The target is a RelE/ParE family toxin from a type II toxin-antitoxin system of Shinella, possibly a single domain of the protein. Its site spans an N-terminal strand and the neighbouring helices, where acidic side chains lie among hydrophobic ones.

Target sequence: MGAFRFTESAETDVDTVISYTMATWGDAQADAYIGGLFHILELISENPSLGRARSELAEGLHSFPYREHLIFYLIHDDAILVVRVLAAKQGLKSSFFKR

The binder is a nanobody, numbered sequentially along its chain.

Starting sequence: QVQLQESGGGLVQAGGSLRLSCAASGNLKGFHIMGWYRQAPGKERELVASIIYVAYTYYADSVKGRFTISRDNAKNTVYLQMNSLKPEDTAVYYCAAGRLSGGDSGGLPPEDVDYWGQGTQVTVSS

Here is the predicted structure of the unmutated complex.
Amino acid sequence: MGAFRFTESAETDVDTVISYTMATWGDAQADAYIGGLFHILELISENPSLGRARSELAEGLHSFPYREHLIFYLIHDDAILVVRVLAAKQGLKSSFFKR
Amino acid sequence: QVQLQESGGGLVQAGGSLRLSCAASGNLKGFHIMGWYRQAPGKERELVASIIYVAYTYYADSVKGRFTISRDNAKNTVYLQMNSLKPEDTAVYYCAAGRLSGGDSGGLPPEDVDYWGQGTQVTVSS
Repeated sequence: MGAFRFTESAETDVDTVISYTMATWGDAQADAYIGGLFHILELISENPSLGRARSELAEGLHSFPYREHLIFYLIHDDAILVVRVLAAKQGLKSSFFKR
Repeated sequence: QVQLQESGGGLVQAGGSLRLSCAASGNLKGFHIMGWYRQAPGKERELVASIIYVAYTYYADSVKGRFTISRDNAKNTVYLQMNSLKPEDTAVYYCAAGRLSGGDSGGLPPEDVDYWGQGTQVTVSS
């Protein structure tokens, strides 16, 4: 078992981030941005308490900023489950995190 | 539909090197985890190395420091550079692809792989 996993919603979010960054800044910038995202996920998995608790949005939810996005995750034993990767300027609603 | 085609296998002396290639055709959009697996006769298929996108890599302990996985999205190709080969590396090597939600930072369980290649034989003689 690895240190971080993704929900289907988070997978879709990552696809959106890839598509947007490639269309906006080109392949090299997109590769660097996405590579950095996975590096941050590894760091969070090593110390999941680094993120901010977001109980107002969903029970057990945490967030961590990465450049223009917020990473939202749950903590499961010694791993994290990434549930959303949303634009940092986006308004947040509890419905974004319903199961 | 995705098809994966391995190449680069063969017979090599212990201590030698081989580079495997996995060319993908079809729509790979959304298949961000790719990897190499191997199966020796009478053994279960095991993960050798995986890569998420073009950056995050994972290696089985038995190959760390000897094997390197890489991915060229422009060519839809994944590579496995195998150095310092040993007789115990002898196996059929399979390329695999799956979705991010089907795996984790340690790769894909074989049962969650979406696409397998046909395999390429690597034989390392002593």

All structures are modelled, and computation rather than experiment decides whether a mutation strengthens binding, weakens it or leaves it alone. Each step mutates the parent sequence, the best design so far, and is compared with it. Mutations are always in the binder, and their contact partners are always in the target.

The first step makes L100F, S101T, D104R and S105W in CDR3. L100 lies against the target's F6, E11, V14 and F38, S101 hydrogen-bonds to E11, D104 touches G2 and R5, and S105 pairs with the F4 backbone. The set is predicted to impair binding greatly. The model cannot place this binder reliably, perhaps because larger side chains crowd a close-fitting loop.

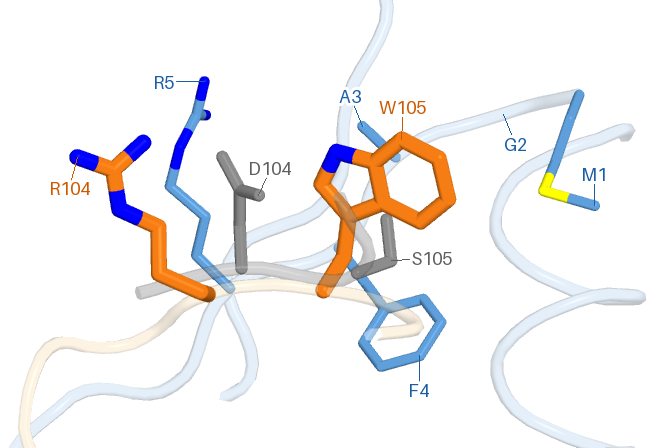
S105W and D104R near target G2, F4 and R5, with old side chains gray, new ones orange and target residues blue. Each close-up shows one of several predicted models, with close polar atoms joined by dashes; a bond that most other predictions lack is treated as absent in the text.

Next come V54R, D104V, S105N and G107I. V54 touches the target's D31, D104 and S105 follow its N-terminal strand, and G107 has no lasting partner. This design is expected to be a stronger binder and becomes the parent sequence. R54 forms salt bridges with D27 and D31, V104 rests on R5, and N105 keeps the F4 pairing while hydrogen-bonding to the G2 backbone; I107 stays free. Charge complementarity plausibly helps, though no mutation is isolated.

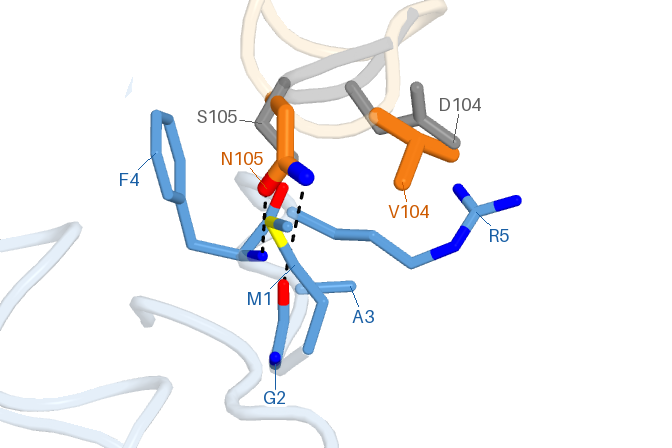
S105N and D104V beside target G2, A3, F4 and R5.

L28I, F31M, A55V and G103A alter two uninvolved CDR1 residues, an alanine against the target's I34 and a glycine grazing F4 and R5. Predicted binding is essentially unchanged, so the parent sequence stays. V55 also reaches D31 and G35 while the others add nothing, suggesting tolerance of conservative changes here.

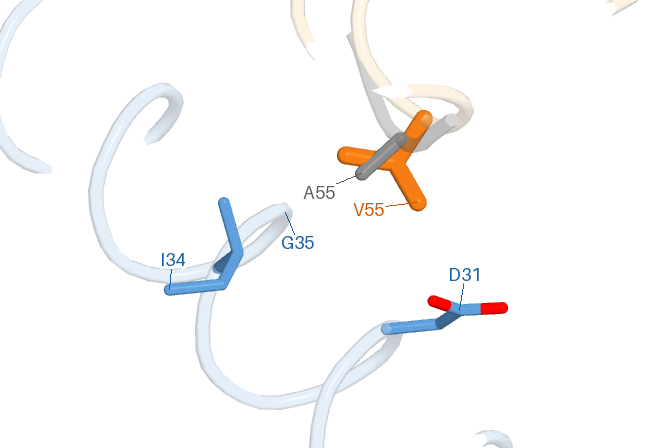
A55V beside target D31, I34 and G35.

H32V, Y56L, V104Q and N105V replace hydrogen-bond partners of the target's D15 (H32), E42 (Y56) and strand backbone (N105), plus the valine on R5. By the model, the result is far less likely to bind. The D15, E42 and G2 bonds vanish, as do the backbone bonds from L100 and S101 to E11, so CDR3 may sit less securely.

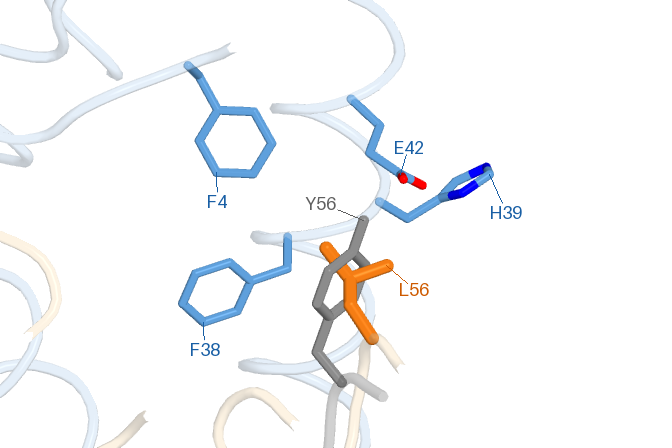
Y56L near target F4, F38, H39 and E42.

The following step is Y53D, R54A, N105H and G106H. Y53 touches the target's I18, D31 and I34, R54 bridges D27 and D31, N105 pairs with F4, and G106 skims it. A much weaker binder is expected. D53 and A54 hardly reach the helices, and H105 loses the backbone bonds. Removing a positive charge and adding a negative one probably suits this acidic patch poorly.

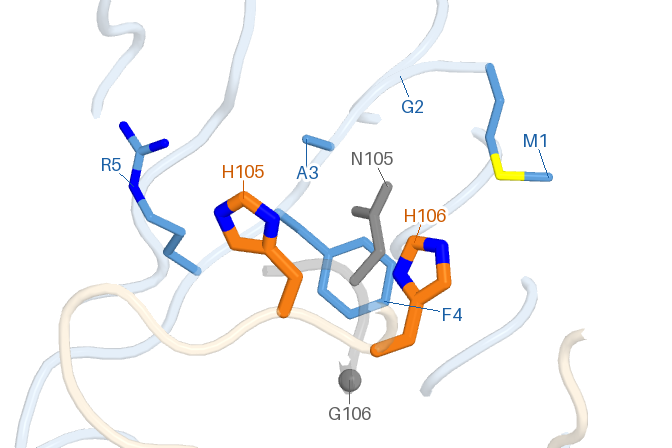
N105H and G106H along target G2 to R5.

A55Q, Y56H, V104I and N105Y change residues resting on the target's I34, F38 and E42, R5, and F4, respectively. They are predicted to impair binding severely. Q55 bonds to the D31 backbone and H56 holds E42, but H56 leaves F38 and Y105 loses the G2 bond. Reduced hydrophobic cover may contribute.

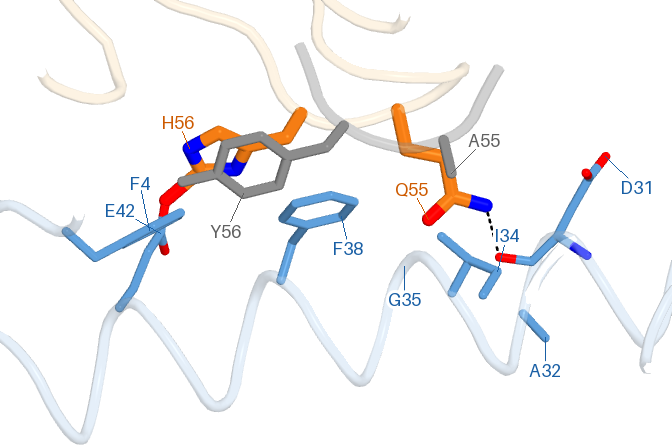
Y56H and A55Q near target D31, I34, F38 and E42.

R54L, Y56W, R99L and G103F replace the arginines paired with the target's D27, D31 and E11, the tyrosine on F38 and E42, and the glycine near F4. The model rates this design much less likely to bind. Every new residue touches the target, but the salt bridges and E42 hydrogen bond disappear. Nonpolar contact seems a poor substitute against carboxylates.

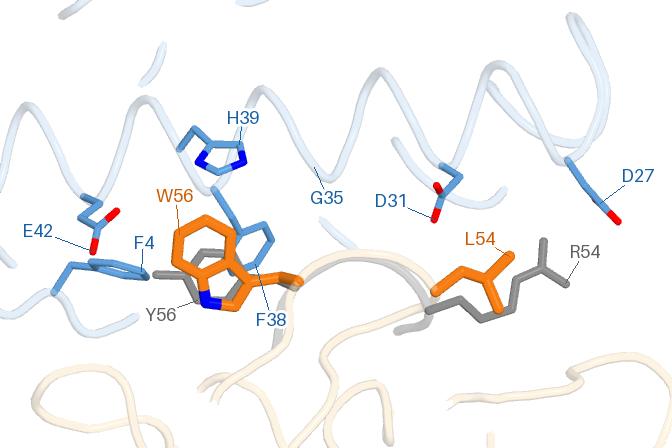
Y56W and R54L near target D27, D31, F38 and E42.

In Y53F, R99K, L100E and G103S, the outgoing Y53 hydrogen-bonds to the target's D31, R99 pairs with E11, L100 meets F6, V14 and F38, and G103 brushes the strand. The variant is expected to be a far weaker binder. F53 shifts toward V14 and F38, and K99 scarcely reaches E11. E100 is a likely liability, putting an acid among aromatic rings and beside E11.

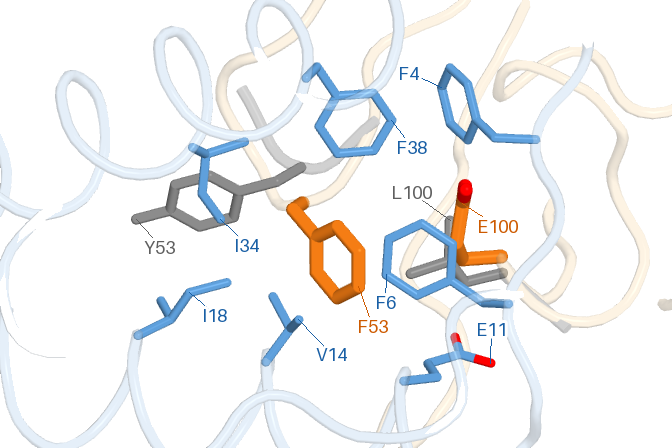
Y53F and L100E near target F6, E11, V14, I34 and F38.

Another step combines Y53F and R99K with A55D and Y56V, where A55 touches the target's I34 and Y56 reaches F38 and E42. The design is about as likely to bind, by the model, and the parent sequence stays. F53 and V56 keep hydrophobic contacts, which may offset the lost polar bonds and D55's proximity to D31. Tolerance of F53 and K99 here adds to the suspicion of L100E.

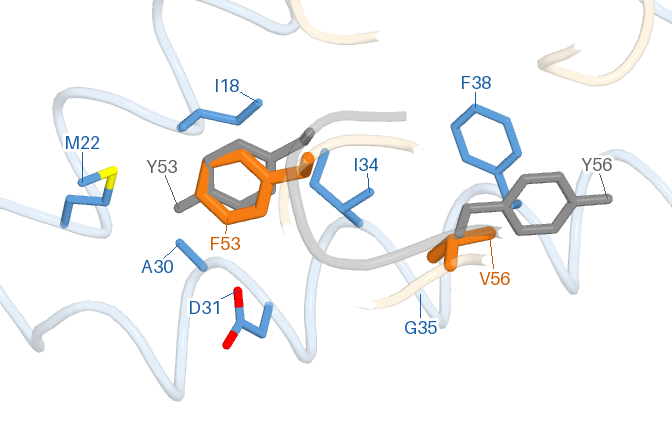
Y53F and Y56V against target I18, M22, I34 and F38.

G30R, Y53F, R54E and G106W alter glycines near the target's D15 and F4, the tyrosine on I18 and I34, and the arginine at D27 and D31. A large impairment of binding is predicted. R30 takes over the salt bridges and W106 reaches F4, F38 and E42, but E54 sits near D31. Repulsion there may outweigh the additions.

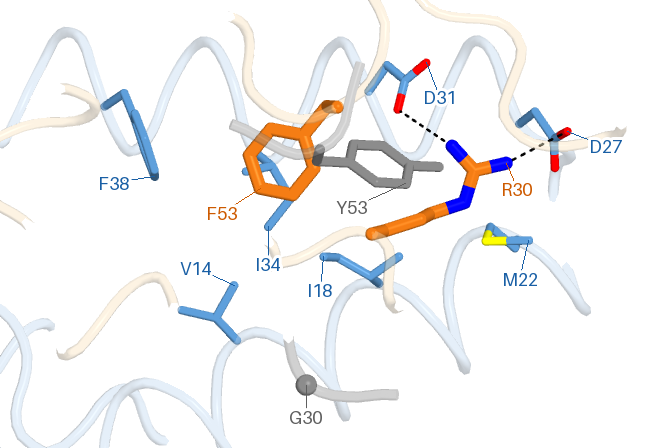
Y53F and G30R near target I18, M22, D27 and D31.

With G30K, R54Y, A55H and G103E, the residues replaced are glycines near the target's D15 and R5, the arginine bridging D27 and D31, and the alanine on I34. This is expected to be a much weaker binder. Y54 moves to M22, H55 meets D31, E103 touches F6, and K30 makes only glancing contact. The missing salt bridges are again a plausible cause.

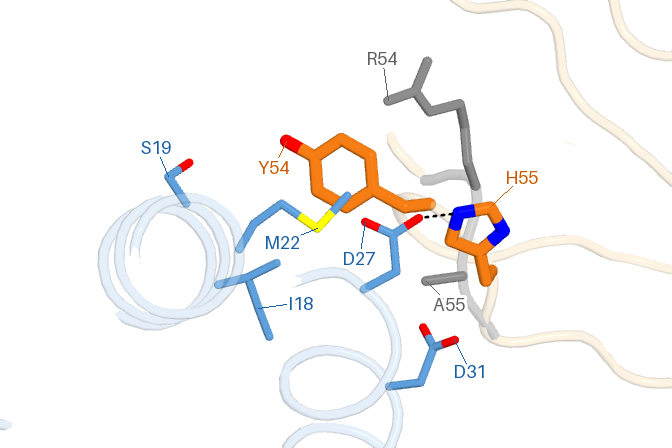
R54Y and A55H near target M22, D27 and D31, with the old binder overlaid on the new pose.

H32S, I52V, G102D and G103A follow. H32 hydrogen-bonds to the target's D15, I52 touches F38, G102 is free, and G103 lies near F4 and R5. The set is predicted to improve binding and becomes the parent sequence. S32 and D102 have no steady partners, V52 keeps F38, and A103 remains marginal. The binder's Y53 trades D31 for hydrogen bonds to D15 and contact with V14, while R54 keeps its D31 bridge but loses that to D27. The smaller S32 may make room for Y53, though the contacts do not settle the cause.

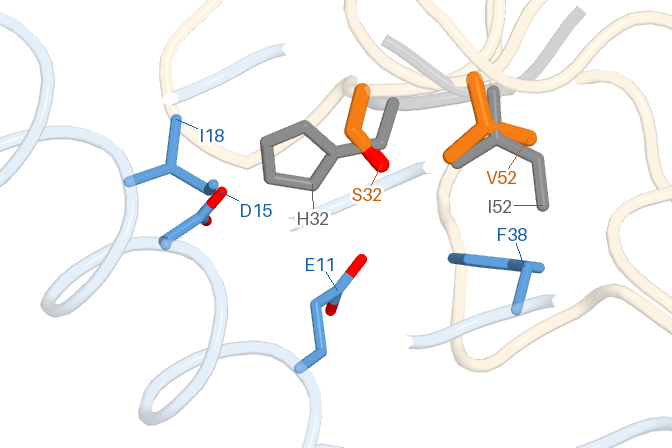
I52V and H32S near target E11, D15, I18 and F38.

G30S, Y53D, Y56F and L100I change a glycine near the target's D15, the tyrosines bonded to D15 and E42, and the leucine on F6 and F38. By the model, binding becomes less likely. D53 abandons D15 and approaches the like-charged D31, F56 loses E42, and I100 leaves F38. Any of these could contribute.

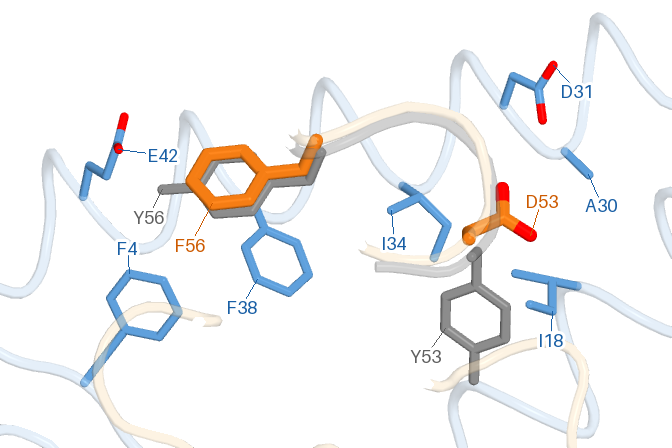
Y53D and Y56F near target D31, I34, F38 and E42.

Y53R, Y56W, L100W and S101Y replace the hydrogen-bond partners of the target's D15, E42 and E11, including the leucine on F6 and F38. They are predicted to impair binding heavily. R53 bridges D27 and D31, and W100 spreads to V14 and I34, but the D15, E42 and S101 hydrogen bonds go. Extra bulk apparently fails to compensate.

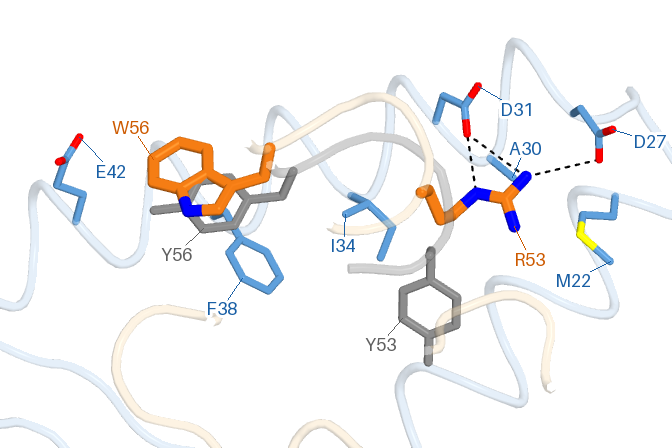
Y53R and Y56W near target D27, D31, F38 and E42.

S32G, Y56R, A103V and V104Q alter a free serine, the tyrosine on the target's F38 and E42, and two residues beside R5. A far weaker binder is expected. R56 gains a salt bridge to E42 and Q104 reaches A3, while L100 leaves F38 and Y53 loses its bond to the D15 backbone. These modest shifts do not explain so large a drop.

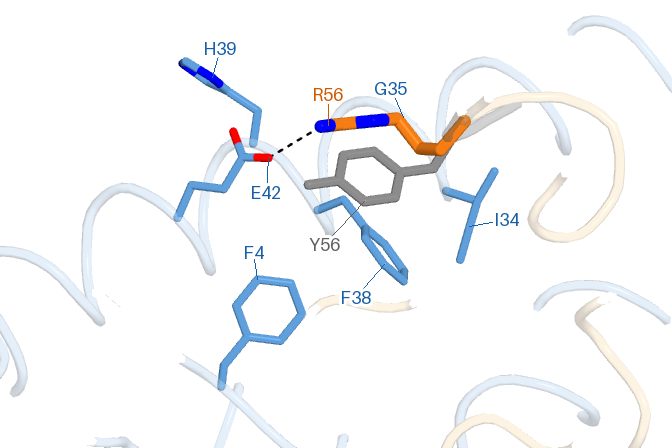
Y56R near target G35, F38 and E42.

G30S, Y56Q, R99S and L100N replace a glycine near the target's D15, the tyrosine on F38 and E42, the arginine paired with E11, and the leucine on F6 and F38. The design is less likely to bind, by the model. S30 bonds to D15 as Y53 lets go, Q56 loses E42, S99 hardly reaches E11, and N100 leaves both rings. Lost charge pairing and hydrophobic contact probably both matter.

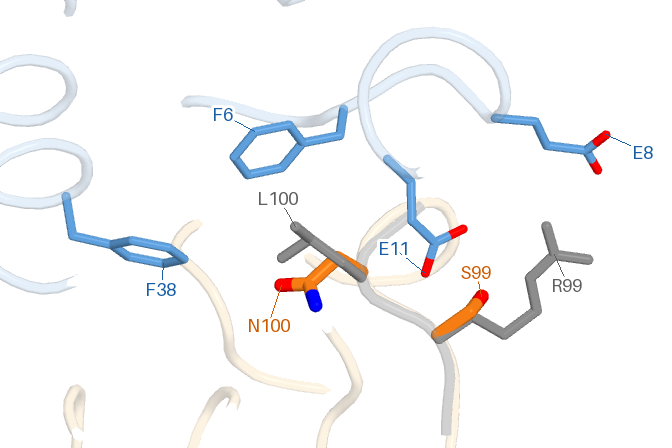
L100N and R99S near target F6, E11 and F38.

R54A, L100N, S101Y and D102Y change the arginine at the target's D31, the leucine on F6 and F38, the serine bonded to E11, and a free aspartate. The set is predicted to impair binding sharply. A54 loses its salt bridge, N100 leaves F38, Y101 retains only a backbone bond to E11, and R99's bridge breaks. Both acidic anchors appear weakened.

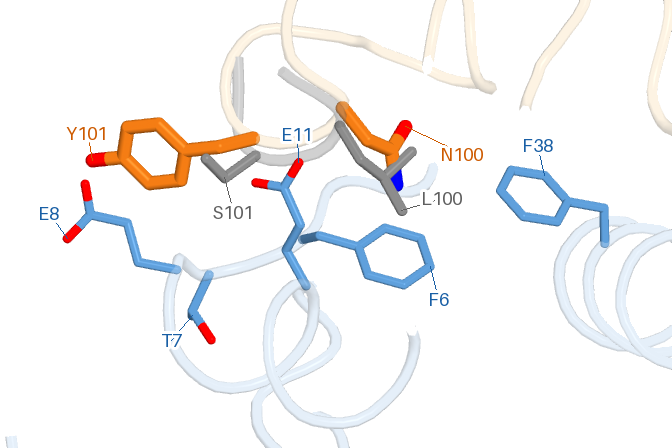
S101Y and L100N near target F6, E8, E11 and F38.

The best design overall carries V54R, D104V, S105N and G107I together with H32S, I52V, G102D and G103A. It has a confidently modelled interface and is expected to be a much stronger binder than the starting nanobody.

Final sequence: QVQLQESGGGLVQAGGSLRLSCAASGNLKGFSIMGWYRQAPGKERELVASIVYRAYTYYADSVKGRFTISRDNAKNTVYLQMNSLKPEDTAVYYCAAGRLSDAVNGILPPEDVDYWGQGTQVTVSS

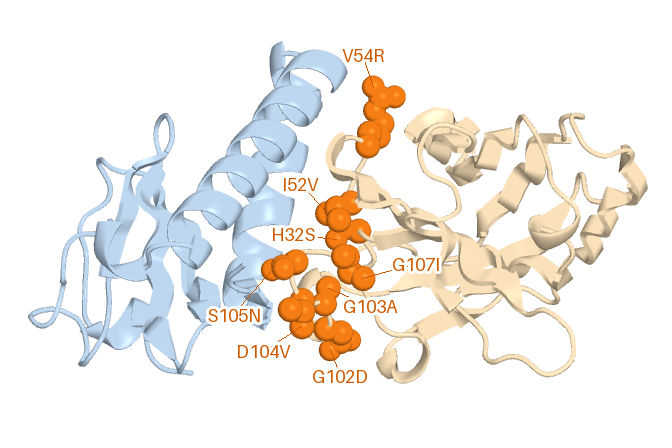
The final complex, with the target pale blue, the binder pale orange and side chains that differ from the start as orange spheres.

The predictions favor a binder that covers the target's hydrophobic helix residues and pairs with the acids around them. In CDR2, that means arginine at 54 for D31, an aromatic at 53 against I18 and I34, preferably tyrosine for D15, and hydrophobic contact with F38 from 52 and 56. Tyrosine at 56 also bonds to E42, although valine is tolerated in one combination. In CDR3, they favor a positive residue at 99 and serine at 101 for E11, leucine at 100 against F6 and F38, and valine and asparagine at 104 and 105 along the target's strand. They disfavor losing R54, acids at 53, 54 or 100, and bulky aromatics at 100, 101 or 105. Because mutations always arrive in groups, each single-position preference remains an inference.